User: A tryptophan on one strand of nuclear transport factor 2 marks the site for this nanobody.

The target sequence is: MFSQKQHQEEAQQVGSQFVRYYYNLFDTDRQQLQNLYTPESLLYWHGEVCRGSTQISSGITNLPFNKIVHVITTDDHQLTPQNYILSMVIGQLQMDSNRPVNFHETFLLKKESQSWMLINQAFRFTS

The starting nanobody is: EVQLVESGGGLVQAGGSLRLSCVASGITKDRFMQAWYRQPPGNERDWVATIENRDTEDADSVKGRFTVSRDNAKNTLYLQMNSLEPEDTATYYCWDLTYKIWGQGTLVTVSS

The two are predicted to dock like this:
Amino acid sequence: MFSQKQHQEEAQQVGSQFVRYYYNLFDTDRQQLQNLYTPESLLYWHGEVCRGSTQISSGITNLPFNKIVHVITTDDHQLTPQNYILSMVIGQLQMDSNRPVNFHETFLLKKESQSWMLINQAFRFTS
Amino acid sequence: EVQLVESGGGLVQAGGSLRLSCVASGITKDRFMQAWYRQPPGNERDWVATIENRDTEDADSVKGRFTVSRDNAKNTLYLQMNSLEPEDTATYYCWDLTYKIWGQGTLVTVSS
């Protein structure tokens, strides 16, 4: 029914919308990010593993920054053979009055029922 | 288990100096960014200074008076505080971004 090209284009659209929603929520109301994760989700933060929506959300919420701004420089999205969306983001992150710092973040999204859920994630500052 | 322990706080007269230390133990990964925060009595915790690699940033209220530095061989973060003012009175905490942990804090009291 759908061509492989249509499926890849749809994955690009979904991935792009998801990461922008994710960063907007992170920057404005990061306590709500918990709803994007599952009990099996993994976040690697500079090599430290957080497992499950509660631990991941707690780690993000407890960051001591009052103002956070993500700016996406480049993002790429693709459909995997398992029909997950693999997303890569390169951007800059400003925390409070600090100088913006470059970062790289990878997302793996799985469709569950009516929603895309963030099941694997890796974050690192690049400079 | 990774732990951060601050030390070097105390009572000092206005115009004086103190050097705070934050020793990290149990480190198993390269660290990226570390910071000093302070909590004045009855107030919220405020950012003081950050070090990332060799680059530093300071809050406007302490710029020119405080210097953050790091000795990676000793896993120790420092805050050199000069020209102290009574408004600098607070409990000082260190923070590690990689491990997302705080130290227990060290009290600095600056008298008139």
């Amino acid at each position: 029914m759908f061509s492989q090209k249509q499926h890849q284009e749809e994955a690009q659209q979904v991935g792009s919308q998801f990461v922008r929603y994710y960063y907007n929520l992170f920057d404005t109301d990061r306590q709500q990010l918990q709803n994007l994760y599952t009990p099996e989700s993994l976040l690697y933060w500079h090599g430290e593993v957080c497992r499950g929506s509660t631990q991941i959300s707690s780690g993000i919420t407890n960051l001591p920054f009052n103002k956070i701004v993500h700016v996406i420089t480049t993002d790429d999205h693709q459909l995997t053979p398992q029909n997950y969306i693999l997303s890569m983001v390169i951007g800059q992150l400003q925390m409070d009055s600090n100088r913006p710092v470059n970062f790289h973040e990878t997302f793996l999204l799985k469709k569950e029922s009516q929603s895309w859920m963030l099941i694997n994630q890796a974050f690192r500052f690049t400079s | 288990e990774v732990q951060l322990v601050e030390s070097g706080g105390g009572l000092v007269q206005a115009g004086g100096s103190l050097r705070l230390s934050c020793v990290a133990s149990g480190i198993t990964k390269d660290r990226f960014m570390q910071a000093w925060y302070r909590q004045p009595p009855g107030n919220e915790r405020d950012w003081v200074a950050t070090i990332e690699n060799r680059d530093t940033e300071d809050a406007d209220s302490v710029k020119g008076r405080f210097t953050v530095s790091r000795d990676n061989a000793k896993n120790t973060l420092y805050l050199q505080m000069n020209s102290l003012e009574p408004e600098d009175t607070a409990t000082y905490y260190c923070w590690d971004l990689t491990y997302k942990i705080w130290g227990q804090g060290t009290l600095v009291t600056v008298s008139s």

How does it sit there?

Expert: All structures and binding effects here are inferred by computation, not observed. With each chain numbered sequentially, the nanobody's CDR3 lies against target W45, L63 and F125, CDR1 reaches H46 and E48, and CDR2 faces R99. Each round is compared with the reference, the best design so far.

User: What do E57N in CDR2 and L97F in CDR3 do?

Expert: The pair scores above the start and becomes the reference. Where E57 only rested against target R99, N57 hydrogen-bonds to N98 and the R99 backbone. F97 keeps the backbone hydrogen bond to target W45 and the contact with F125, while nanobody Y37 gains a bond to the P64 backbone. Neither replacement can take the credit alone.

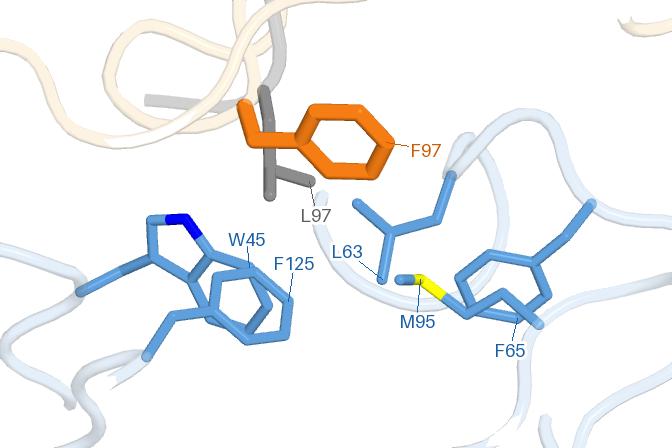
L97F near target W45, F65 and F125, with the old side chain gray, the new one orange and target residues blue. Dashes in these pictures mark polar contacts in a single prediction; the discussion ignores those that don't recur across predictions.

User: What about F32N in CDR1?

Expert: The predicted effect is neutral, so F32 stays. Its ring lies against target H46, F125, T126 and S127, whereas asparagine makes no lasting contact. The contacts don't explain why that loss is tolerated.

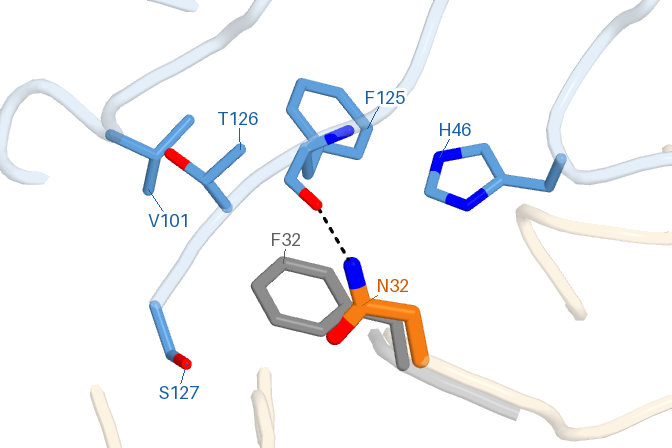
F32N beside target H46, F125, T126 and S127.

User: And F97Y?

Expert: It scores level with the reference and is not kept. Tyrosine retains the W45 bond and F125 contact and adds target P64 and M95, but nanobody K29 and F32 lose some packing. Gains and losses may cancel.

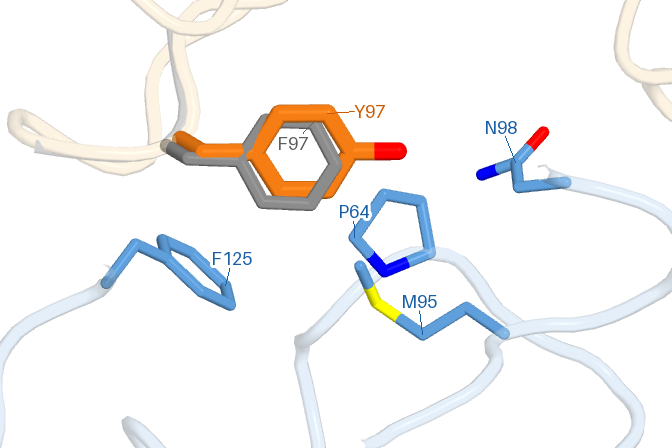
F97Y among target P64, M95 and F125.

User: How does E52F in CDR2 fare?

Expert: It is less likely to bind, by the model, so E52 remains. Glutamate only grazes target V101 and T126 here, while phenylalanine settles against both, plus F125 and S127. The extra contact doesn't help, perhaps because a negative charge near target R99 is gone.

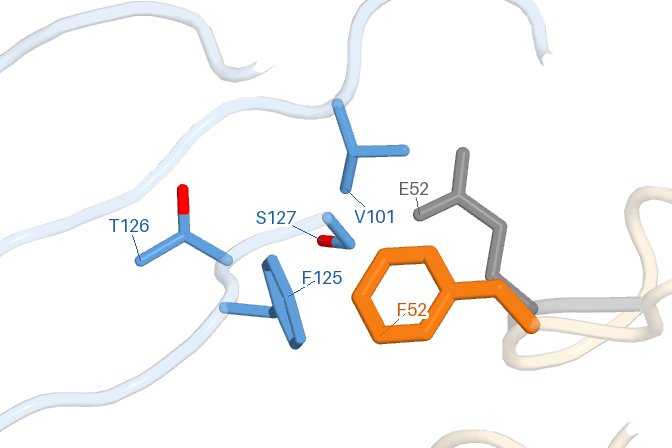
E52F facing target V101, F125, T126 and S127.

User: What happens with D55Q, also in CDR2?

Expert: The score is about the same, and D55 stays. A salt bridge to target R99 becomes a hydrogen bond, suggesting that a neutral polar partner suffices here.

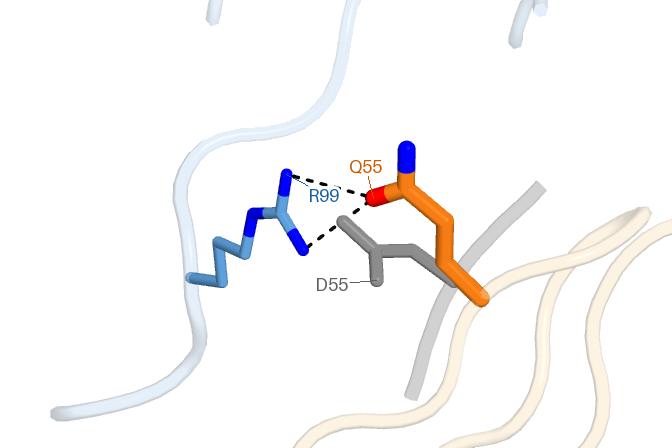
D55Q next to target R99.

User: And F32W?

Expert: By the model, it is about as likely to bind, and the reference stands. Tryptophan covers the same target residues as phenylalanine and adds a hydrogen bond to the F125 backbone, without evident benefit.

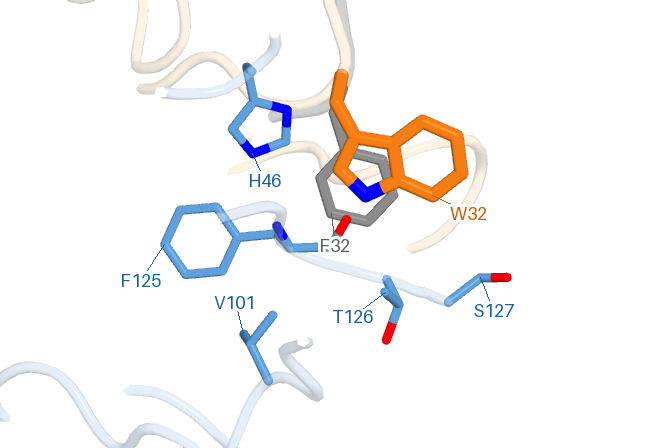
F32W with target H46, F125, T126 and S127.

User: What does K100R do in CDR3?

Expert: Its predicted effect is positive, and it joins the reference. Like lysine, arginine lies along target W45 and L63, but it also reaches G59 in the helix and hydrogen-bonds to its backbone. Its longer reach and flat, donor-rich tip plausibly suit this spot, even though nanobody Y37 loses its bond to P64.

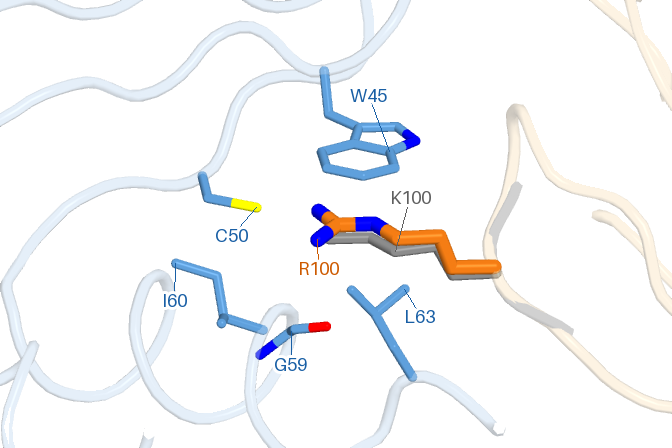
K100R near target W45, G59 and L63.

User: What about N57H together with F97L?

Expert: That pair scores far below the reference and is dropped. Histidine touches target R99, as asparagine now does. Leucine keeps the W45 bond and the F65 and F125 contacts, trading M95 for packing against W45, while nanobody M33 shifts from F125 to M95. These modest changes don't explain so large a fall, and neither replacement is isolated.

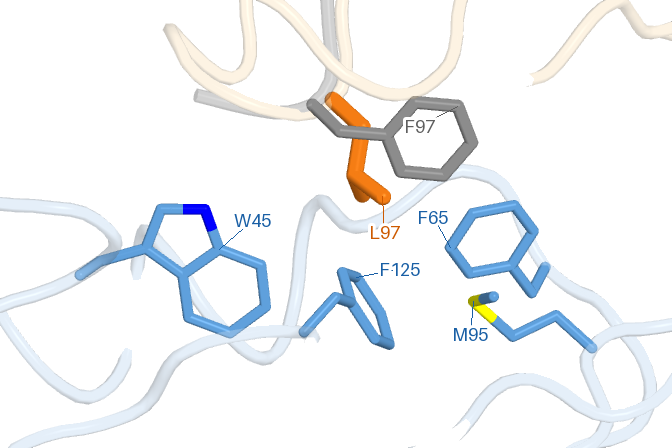
F97L amid target W45, F65, M95 and F125.

User: And R100L?

Expert: The predicted effect is negative, so R100 stays. Leucine still touches target W45 but loses L63 and G59, including the hydrogen bond, and contacts shift in the other loops. This fits a position that needs both length and a hydrogen-bond donor.

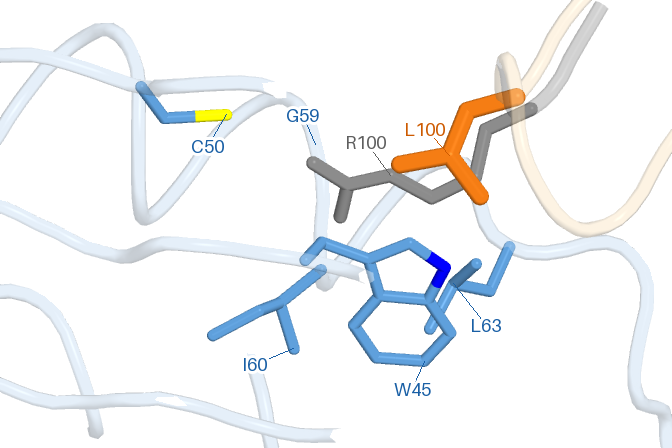
R100L beside target W45, G59 and L63.

User: How do N57L and F97M fare together?

Expert: They make the design less likely to bind, by the model, and are discarded. Residue 57 moves from target R99 to N98, and nanobody W47 loses its hydrogen bond to N98. Methionine gives up target M95 but adds packing with W45 and L63. Losing either the polar amide or the rigid ring could be responsible.

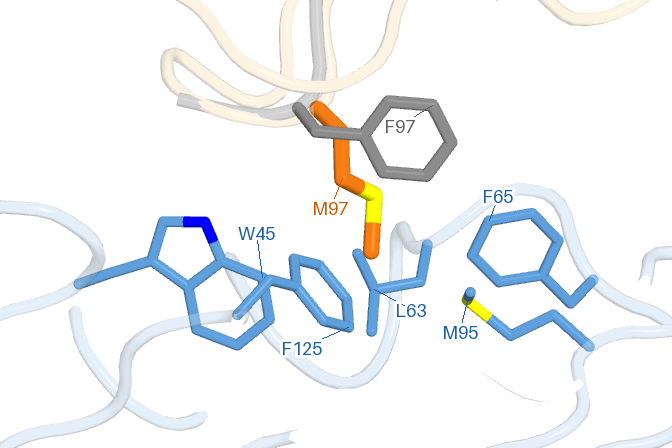
F97M among target W45, L63, F65, M95 and F125.

User: What about M33I in CDR1 with F97G?

Expert: The combination scores below the reference, which stays unchanged. Isoleucine keeps target F125 but loses V101. Glycine preserves the backbone bond to W45 but has no side chain to meet F65, M95 and F125. Nanobody W95 picks up F65, yet thinner hydrophobic packing probably costs more, with each replacement's share unknown.

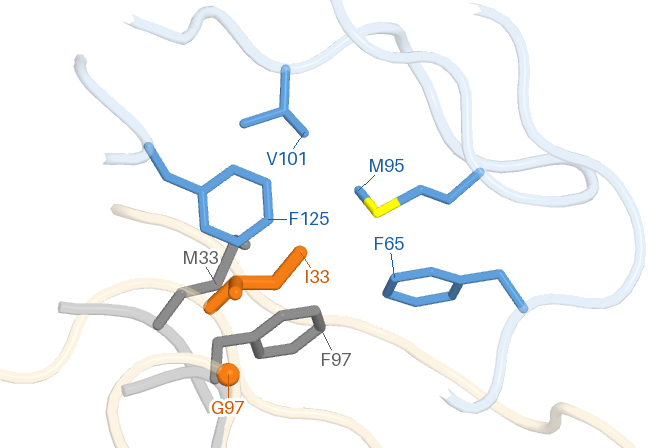
F97G and M33I with target F65, M95, V101 and F125.

User: And T98D in CDR3?

Expert: This design is more likely to bind, by the model, and becomes the reference. Threonine merely touches target H46, whereas aspartate also hydrogen-bonds to it. A carboxylate is a good acceptor for histidine, which may explain the gain. Nanobody K29 also moves its hydrogen bond from the G47 backbone to that of H46.

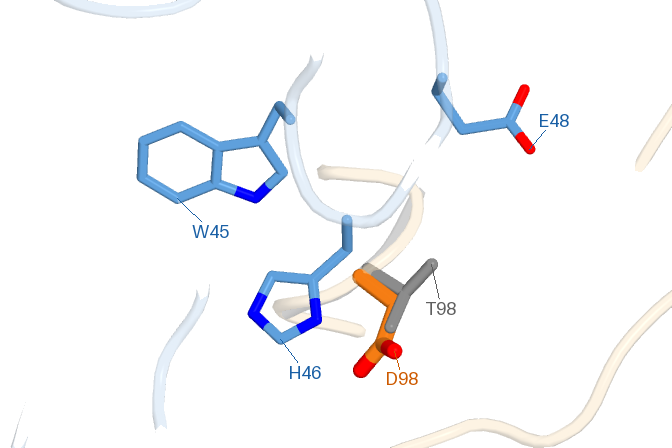
T98D near target W45, H46 and E48.

User: What does E52I do?

Expert: It scores below the reference, so glutamate is retained. E52 now forms a salt bridge with target R99, while isoleucine only brushes R99 and V101. Nanobody D55 takes over the bridge, but N57 loses R99 and M33 loses V101. As with E52F, removing the acid seems costly.

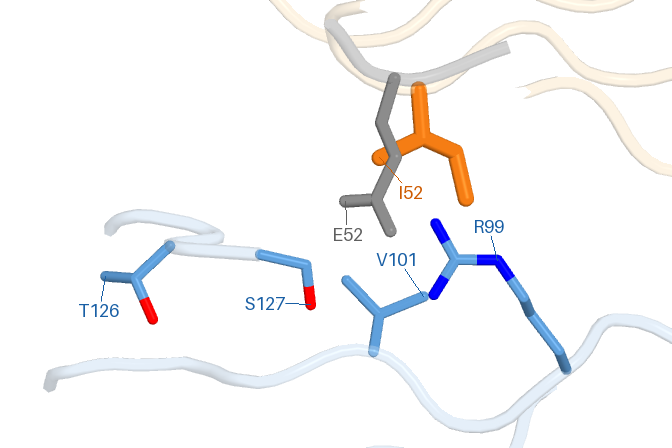
E52I facing target R99 and V101.

User: And F32V?

Expert: The predicted effect is negative, and F32 stays. Valine keeps target H46 but loses F125, T126 and S127. Lost contact alone can't explain this, since asparagine lost more without penalty on an earlier reference. Valine's branched shape might suit the loop poorly.

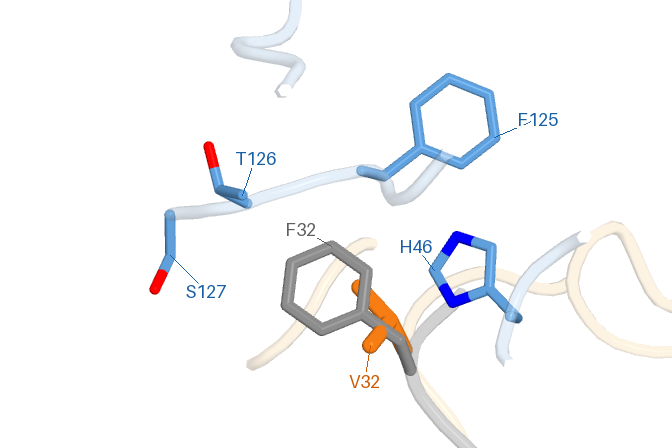
F32V beside target H46, F125, T126 and S127.

User: How about F32Y?

Expert: It scores on a par with the reference and is not adopted. Tyrosine keeps the ring's contacts and hydrogen-bonds to the backbone of target T126 and S127. As with tryptophan, extra bonding at the chain's end brings no predicted gain, possibly because that end is mobile.

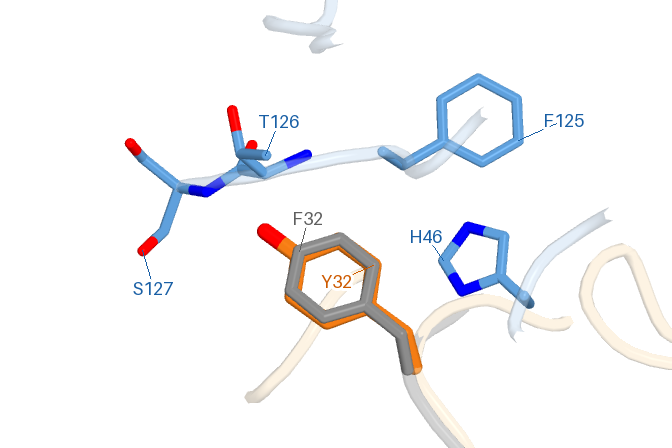
F32Y with target H46, F125, T126 and S127.

User: What about F32V with N53W in CDR2?

Expert: The pair scores below the reference and is not kept. Valine again holds only target H46. N53 has no persistent contact, while tryptophan covers T126 and S127, and nanobody M33 loses V101. Covering the target's tail from CDR2 evidently doesn't make up for F32V.

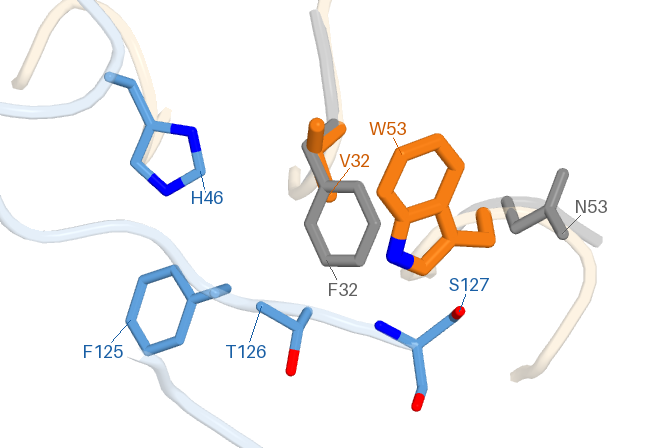
F32V and N53W near target H46, F125, T126 and S127.

User: Which design is best overall?

Expert: The one carrying E57N, L97F, T98D and K100R. It scores far above the start, with a moderately confident predicted interface.

Its sequence is: EVQLVESGGGLVQAGGSLRLSCVASGITKDRFMQAWYRQPPGNERDWVATIENRDTNDADSVKGRFTVSRDNAKNTLYLQMNSLEPEDTATYYCWDFDYRIWGQGTLVTVSS

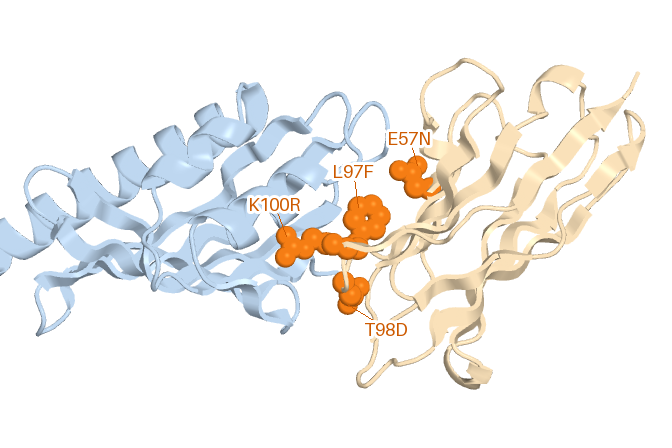
The whole final complex, with the target pale blue, the nanobody pale orange and side chains that differ from the start as orange spheres.

User: So what does this target want from a binder?

Expert: The predictions favor a CDR3 that combines hydrophobic packing with well-placed hydrogen bonds. Nanobody position 97 bonds through its backbone to target W45, and an aromatic ring there appears to suit F65, M95 and F125, though nonaromatic alternatives are only compared in paired replacements. Aspartate at 98 suits target H46, and arginine at 100 spans W45, L63 and the G59 backbone.

In CDR2, they favor glutamate at 52 near target R99 and, less certainly, asparagine at 57, while 55 accepts aspartate or glutamine. Position 32 tolerates aromatics or asparagine. Nanobody K29 pairs with target E48, and Y37, W95 and W102 surround P64, though no round varies these.

The predictions disfavor hydrophobic replacements at 52, leucine at 100, valine at 32 and, most strongly, N57H with F97L. Extra contact with the target's tail brings no predicted benefit.